# Side-chain changes in a minibinder against a Trametes ubiquitin-like protease domain

The target was a ubiquitin-like protease family profile domain-containing protein from Trametes.

Target sequence: MALRATIQPVKLDSDSLYIYTLPRLSNTFHWALVHIDGNGVATRHHWAATTLDPQGPEAYVEQALPHGPLSQVEKDHILAYFKISEYSPIDVTTLRRICASVFPKSYPTAQANRRADITGRAWVTHILEQLIGLERAQEIEELVKKHSTTCSNTFATDFLFQRPYEMQVYTL

Starting binder sequence: MKKFSEVDWDNPTDKEERAARRIATLGLIVGPDELTVEGLRAKGLHPAVVAAFEKIMNDPGSISDEEDELLDDLDDHLRR

Predicted structure:
């Protein structure tokens, strides 16, 4: 049996910002941000499909995580979390404004978005540019891609040999 | 042409590695016991996903860039 997502909440640090990645059916990853305020209240922020149509438009989507990030995404298998060590805490309202500013509009289809580099990866990187500067955001983007690729290969191998996958947490 | 089960998984090509990642991801979505053409159809997956799965199982190196993009679009939908 392949490793399934952790059912228990992951304890992530307060006043912190994390990226996580999920495996996709293609050769890419789904990227999301998890913001945790000073009281430990967690929210997920990502660029995501807004309809059930797989060809449909995308937008900034936010979701509260009342029991921690894994309880809200237990159906999706998280490859890894990445803590952003140079992050200076901001309130969630400030983060929402930044997230909403990244892409003004979706094309009518997700395929058109990807052709225009309107992707969850690019969305996260643009937010990091505003928070910690261009050079560090680009470095983090490459590290997340590198580690997520390694994690995805490990996940696939664990699945093929029917052994548990151990989700990873990095500090970048 | 090698079937998925015939690949040397100690030394796969890049395309075979990508295929393994796709199969493992489908297994997570539907459960390993439902990872068959019949199982995917019974779970109501998009016919294009079912066709890509069948293609991968018969020739894991065959998925085109266009099929990758389609699978990516359908994966986004599944994660809503």
């Amino acid at each position: 049996m392949a490793l399934r997502a952790t059912i228990q909440p992951v304890k992530l640090d307060s006043d912190s910002l994390y990226i996580y990645t999920l495996p996709r059916l293609s050769n890419t990853f789904h990227w999301a941000l998890v913001h945790i305020d000073g009281n430990g209240v967690a929210t997920r922020h990502h660029w995501a499909a807004t309809t059930l149509d797989p060809q449909g438009p995308e937008a900034y989507v936010e979701q509260a995580l009342p029991h921690g990030p894994l309880s809200q995404v237990e159906k999706d298998h998280i490859l890894a979390y990445f803590k952003i060590s140079e992050y200076s805490p901001i309130d969630v309202t400030t983060l929402r404004r930044i997230c909403a500013s990244v892409f003004p509009k979706s094309y009518p289809t997700a395929q058109a978005n990807r052709r225009a580099d309107i992707t969850g990866r690019a969305w996260v990187t643009h937010i990091l540019e505003q928070l910690i500067g261009l050079e560090r955001a680009q470095e983090i983007e490459e590290l997340v891609k590198k580690h997520s690729t390694t994690c995805s290969n490990t996940f696939a191998t664990d699945f093929l040999f029917q052994r548990p996958y151990e989700m990873q947490v990095y500090t970048l | 042409m090698k079937k998925f089960s015939e690949v040397d998984w100690d030394n796969p090509t890049d395309k075979e590695e990508r295929a393994a990642r796709r199969i493992a991801t489908l297994g997570l979505i539907v459960g390993p016991d439902e990872l068959t053409v019949e199982g995917l159809r019974a779970k109501g997956l998009h016919p294009a996903v079912v066709a890509a799965f069948e293609k991968i199982m018969n020739d894991p190196g065959s998925i085109s860039d266009e099929e990758d993009e389609l699978l990516d679009d359908l994966d986004d939908h599944l994660r809503r």

All structures and effects described here came from a structural model and, however plausible, remain unverified predictions.

## Around the target's Leu25 and Asn27

The first step, R21S, changed the binder's Arg21 in helix 1, which hydrogen-bonded to the target's Asn27 and Asn153 and packed against its Ser152. The variant was expected to be a much weaker binder than the starting design. It could not be placed reliably on the target. Serine is probably too short to bridge the target's loop and helix as arginine did.

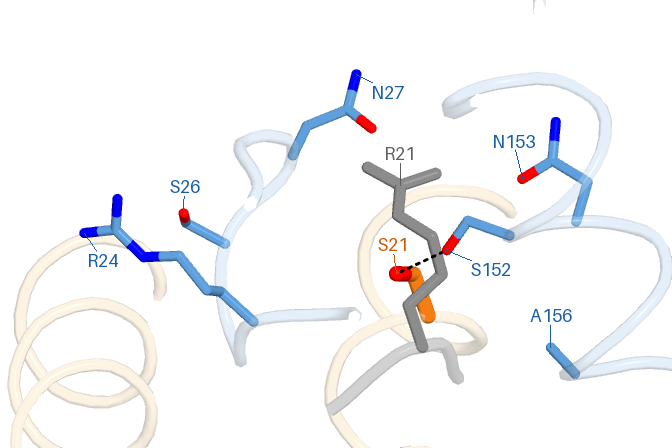
R21S near the target's Asn27, Ser152 and Asn153, with the old side chain in gray, the new one in orange and target residues in blue. Throughout, dashed lines are the polar contacts of just the one model drawn; the text follows the consensus of the predictions, so the two can differ.

L71M altered the binder's Leu71 in helix 4, which rested against the target's Leu25. This change was predicted to weaken binding, and the variant's position was uncertain. Methionine is also hydrophobic, but its flexible, unbranched chain may fit against the target's leucine less snugly.

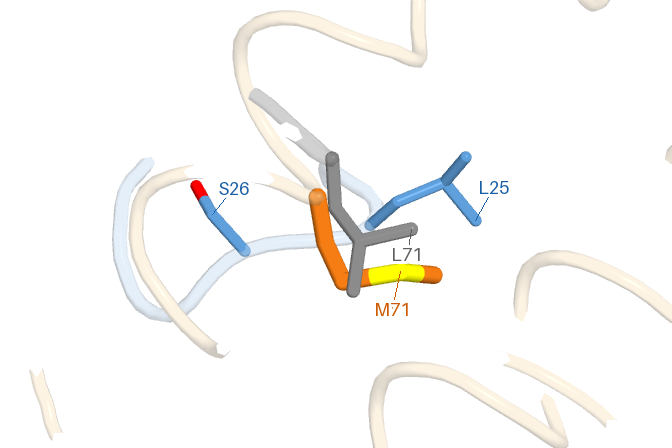
L71M laid onto the earlier pose, beside the target's Leu25 and Ser26.

R21K+D75Y+R79K returned to the binder's Arg21 and also changed its C-terminal tail. There, Asp75 formed a salt bridge with the target's Arg24, packed on its Arg24 and Leu25, and hydrogen-bonded to the Leu25 backbone. The binder's Arg79 paired with the target's Asp76 and hydrogen-bonded to the backbone of its Pro23. The combination was a far poorer predicted binder, with no dependable binding geometry. Lysine keeps arginine's charge but lacks its broad hydrogen-bonding group, and tyrosine trades a charge for bulk. Any of the three could have been responsible.

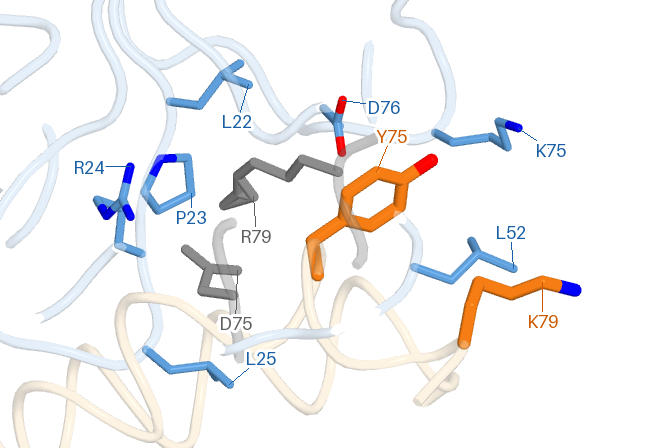
D75Y and R79K laid onto the earlier pose, near the target's Pro23, Arg24, Leu25 and Asp76.

In T25R+L70E+R80Q, the binder's Thr25 in helix 1 had packed against the target's Arg24 and Leu25. Its Leu70 in helix 4 had no lasting target contact, and its terminal Arg80 lay on the target's Ala49. Together, the changes were predicted to weaken binding greatly, and no clear complex emerged. A long, positive side chain beside the target's Arg24 could cause crowding and repulsion, although its effect was not isolated.

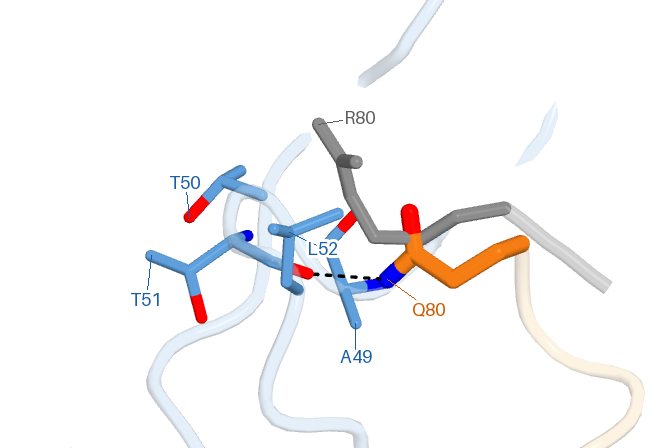
R80Q near the target's Ala49, Thr50, Thr51 and Leu52.

## Helix 4 and the C-terminal tail

D72E lengthened the binder's Asp72 in helix 4. This residue formed salt bridges with the target's Arg24 and Arg114, hydrogen-bonded to its Ser26 and Thr28, and shared a backbone hydrogen bond with its Arg24. A much weaker binder was expected, and the model did not settle on an interface. Because the charge was preserved, the result suggested that the carboxylate had to sit at aspartate's shorter reach.

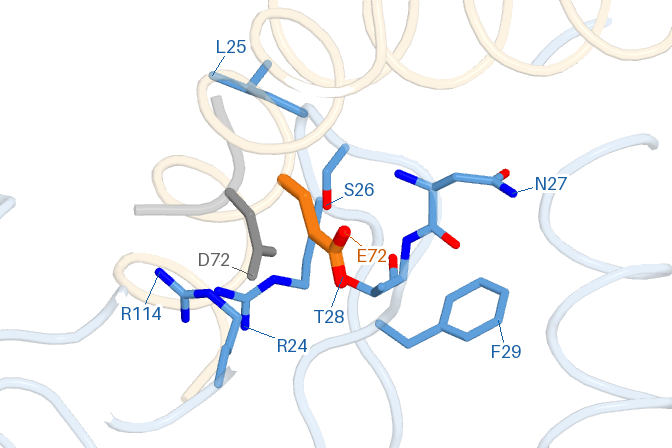
D72E laid onto the earlier pose, among the target's Arg24, Ser26, Thr28 and Arg114.

D76E made the same substitution in the tail, where the binder's Asp76 paired with the target's Arg24 and Arg114 and lay close to its like-charged Glu58. It too was predicted to weaken binding sharply, leaving the binder's placement in doubt. The extra methylene may have shifted the charge away from the arginines or toward the glutamate.

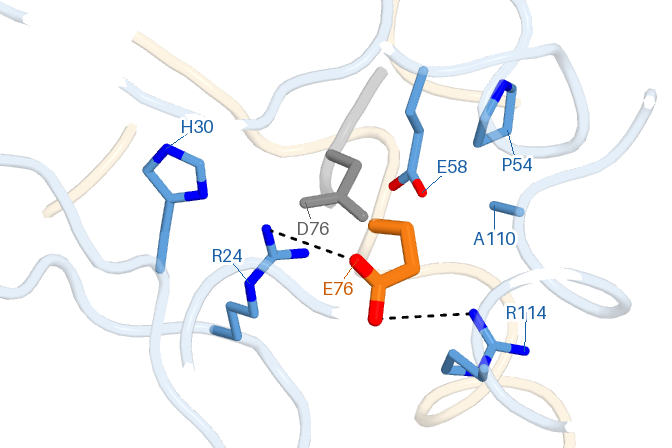
D76E near the target's Arg24, Glu58 and Arg114.

L78A shortened the binder's Leu78, a tail residue that only grazed the target's Leu25. The result was a far poorer predicted binder, lacking a trustworthy pose. So faint a contact did not explain so large an effect.

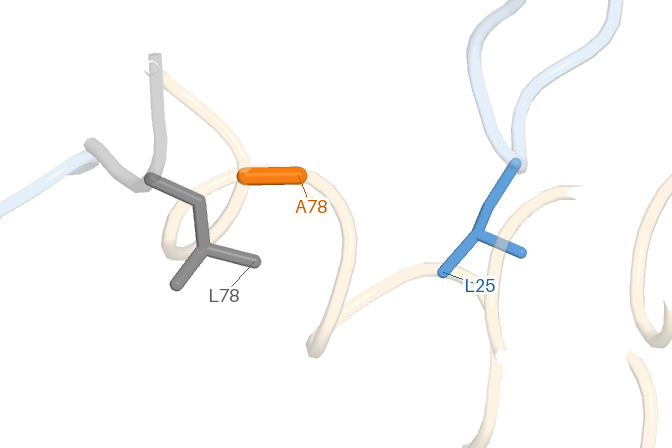
L78A beside the target's Leu25.

With D72S, the change again fell on the binder's Asp72, between the target's Arg24, Ser26, Thr28 and Arg114. The variant was expected to be a much weaker binder, and its binding mode was unresolved. Serine is small and polar but cannot form salt bridges. Taken with D72E, this suggested that the site needed both negative charge and a short side chain.

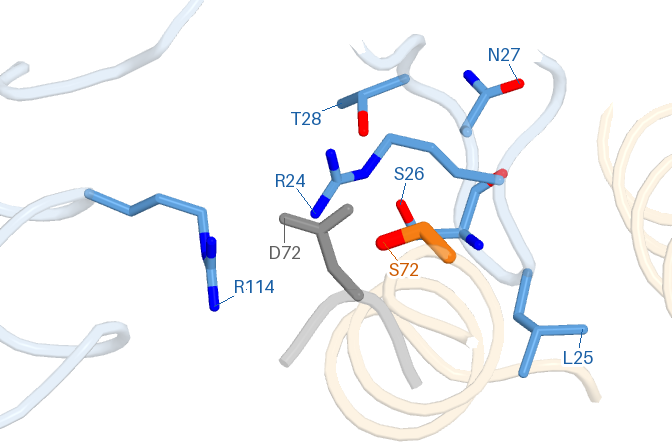
D72S laid onto the earlier pose, among the target's Arg24, Ser26, Thr28 and Arg114.

D73G removed the side chain of the binder's Asp73 in helix 4, which packed on and hydrogen-bonded to the target's Gln111 and formed a salt bridge with its Arg114. Binding was predicted to weaken greatly, and no reliable complex was obtained. Beyond removing those contacts, glycine may have loosened the helix that positioned the binder's Asp72.

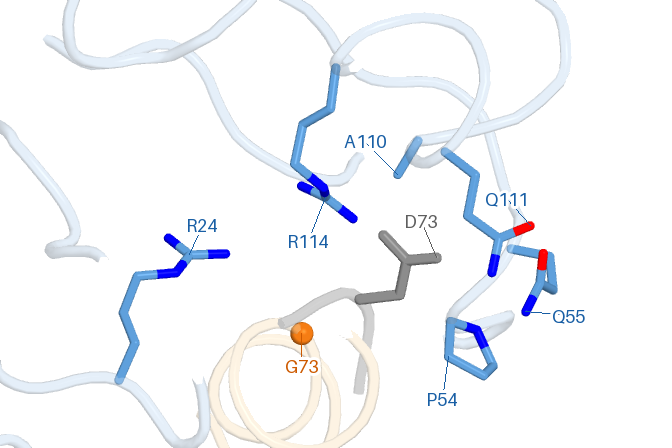
D73G laid onto the earlier pose, near the target's Gln111 and Arg114.

L74P changed the binder's Leu74, at the end of helix 4, which had no persistent contact with the target. This variant was a far poorer predicted binder and could not be positioned with confidence. Proline lacks a backbone amide hydrogen and restricts the chain, so it probably distorted the segment carrying the neighboring aspartates.

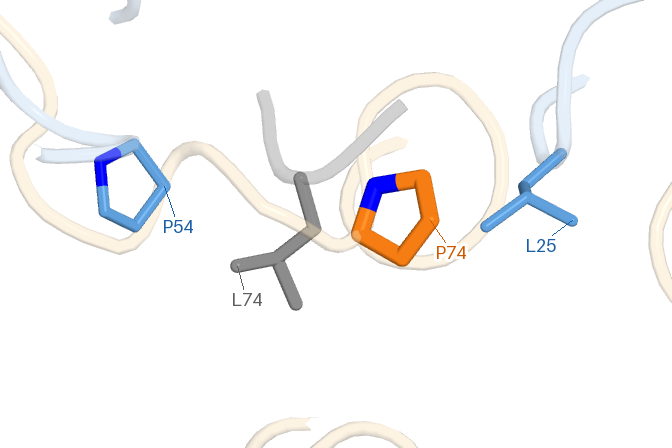
L74P laid onto the earlier pose, near the target's Leu25 and Pro54.

## The target's hydrophobic helix face

A24T enlarged the binder's Ala24 in helix 1, which nestled against the target's Phe155, Ala156 and Phe159. The change was predicted to weaken binding substantially, and the pose became uncertain. This close, nonpolar site probably had little room for a branched side chain bearing a hydroxyl.

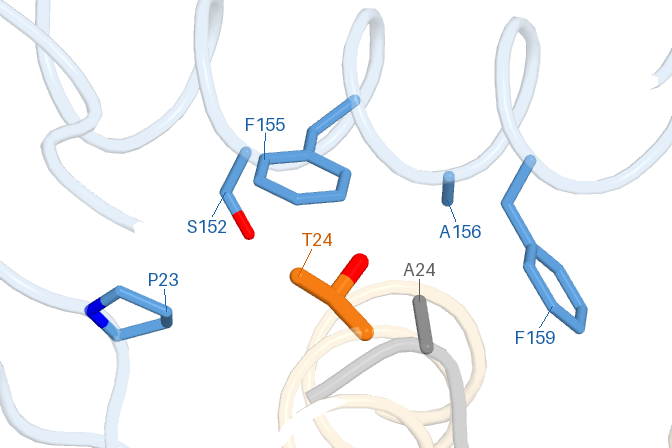
A24T against the target's Phe155, Ala156 and Phe159.

A24E+L70F+D72E combined changes at three binder positions: Ala24 on that hydrophobic face, Leu70 with no regular target contact, and Asp72 between the target's arginines. The variant was expected to be a much weaker binder, again without a well-defined complex. D72E alone had already had a large effect, and a charge among the target's phenylalanines was probably unfavorable too. Nothing could be concluded about L70F.

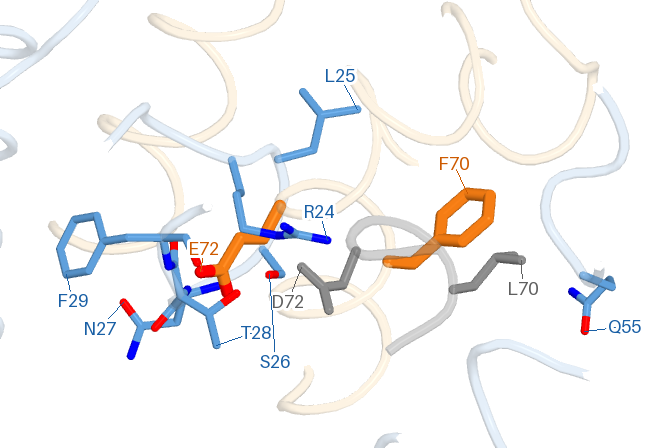
D72E and L70F laid onto the earlier pose, near the target's Arg24, Ser26, Thr28 and Gln55.

W9Y+D73N+R80T changed the binder's Trp9, a loop residue lying on the target's Leu160. It also replaced Asp73, partner of the target's Gln111 and Arg114, and Arg80, which touched the target's Ala49. Predicted binding was essentially unchanged, and the starting design remained the best design so far. The binder's Tyr9 still packed on the target's Leu160, Thr80 lay against the target's Pro54, and Asn73 kept no consistent contact. The salt bridge at position 73 thus seemed dispensable in this combination, supporting a backbone explanation for D73G.

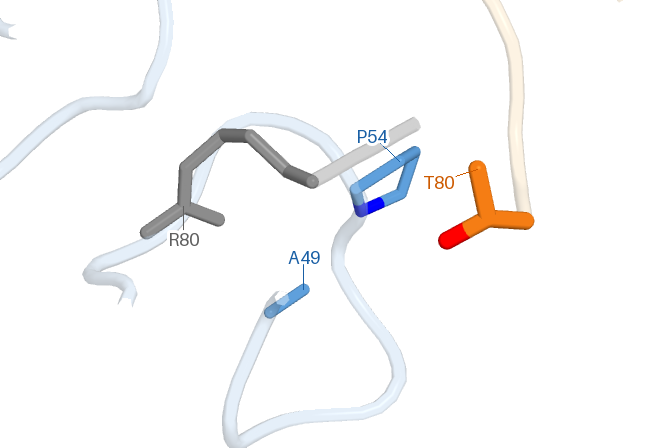
R80T near the target's Ala49 and Pro54, with the old binder laid onto the new pose.

P32R replaced the binder's Pro32, in the loop after helix 1, which only brushed the target's Met1 and Phe159. The variant was a far better predicted binder and became the best design so far. The binder's Arg32 hydrogen-bonded to the backbone of the target's Phe159 and packed against its Phe159 and Gln162. The binder's Leu28 also gained contact with the target's Asp76. Arginine likely suited this site because its long stem could lie along the phenylalanine while its tip reached a backbone carbonyl near the helix end.

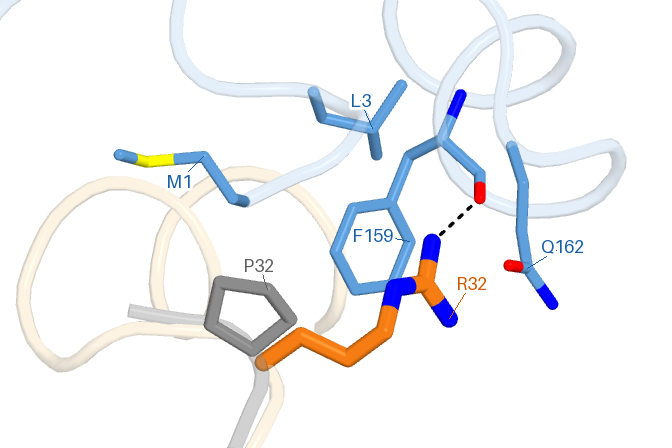
P32R near the target's Met1, Phe159 and Gln162.

## The interface rim and helix 3

F4L+E17I+L78E was made on the design carrying P32R. The binder's Phe4, in the N-terminal loop, packed on the target's Leu160. Its Glu17 in helix 1 scarcely reached the target's Asn153, and its Leu78 now lay against the target's Leu25. The combination was predicted to strengthen binding, and all three changes were carried forward.

The binder's Leu4 made only marginal contact with the target's Leu160, while Ile17 packed on the target's Asn153. Glu78 lay against the target's His30, and its backbone hydrogen-bonded to that of the target's Ala49. Elsewhere, the binder's Trp9 reached the target's Phe161, Thr25 hydrogen-bonded to the target's Arg24 backbone, and Arg21 shifted its packing from the target's Asn153 to Ala156. The binder's Leu28 lost the target's Asp76, and Asp73 lost its hydrogen bond to the target's Gln111. Closer packing along helix 1 or a repositioned tail may have helped, but no single change could be credited.

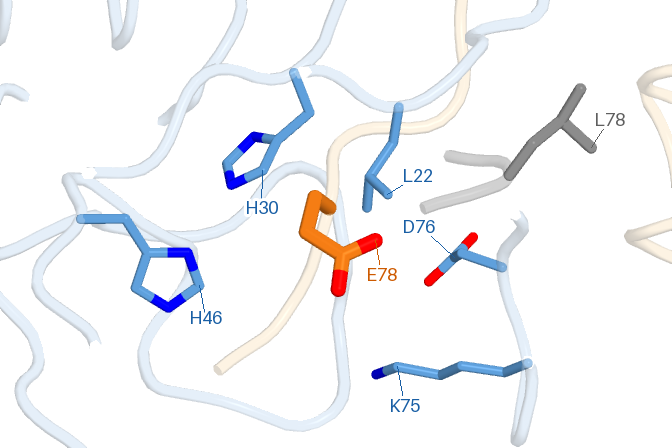
L78E near the target's Leu22, His30 and His46, with the old binder laid onto the new pose.

I56S, added to that design, changed the binder's Ile56 in helix 3, which had no sustained target contact. The variant was expected to be a stronger binder than the best design so far, and the change was kept. Ser56 likewise stayed off the interface. However, the binder's Ile29 gained packing on the target's Leu25 as its Arg22 and Val49 lost contact with that residue. The binder's Asp68 reached the target's Ser26, and Arg21 again packed on the target's Asn153. The effect was presumably indirect, perhaps through a small rearrangement of the binder's helices.

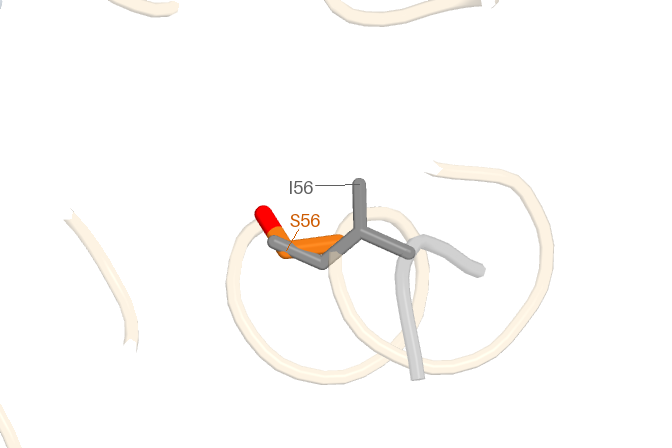
I56S, with no target residue close enough to be drawn.

## The complete interface

The best design overall carried F4L+E17I+P32R+I56S+L78E. It was a far better predicted binder than the starting design, and its interface was modelled with confidence.

Final binder sequence: MKKLSEVDWDNPTDKEIRAARRIATLGLIVGRDELTVEGLRAKGLHPAVVAAFEKSMNDPGSISDEEDELLDDLDDHERR

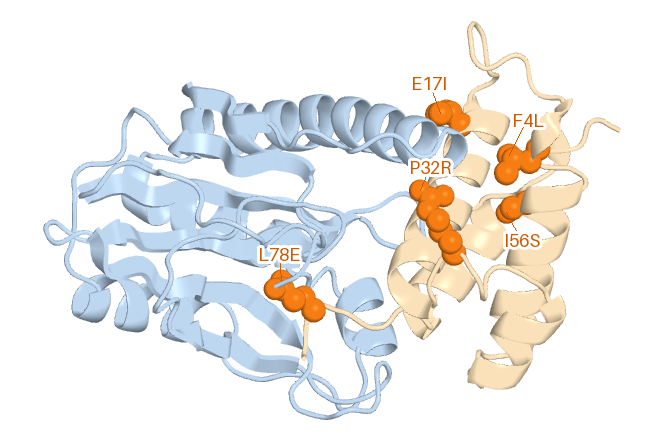
The final complex, with the target in pale blue, the binder in pale orange and side chains that differ from the start as orange spheres.

On the target's helix face, the predictions favored a small, nonpolar alanine at binder position 24. The binder's Trp9, Leu28 and Leu35 covered the surrounding Phe155, Phe159, Leu160 and Phe161 of the target. Arginine was preferred at binder position 21, linking the target's Asn27 and Asn153, and at position 32, reaching the backbone of its Phe159.

The target's Leu25 was met by the binder's Thr25, Leu26, Ile29, Leu71 and Asp75, with leucine favored over methionine at position 71. The polar site formed by the target's Arg24, Ser26, Thr28 and Arg114 called for a short acidic side chain, aspartate, at binder position 72. Aspartate was also favored over glutamate at binder position 76, although the tail beyond Asp75 made no steady contacts in the final model.

The predictions argued against shortening binder position 21, adding bulk or polarity at 24, lengthening or neutralizing 72, and placing glycine at 73, proline at 74 or alanine at 78.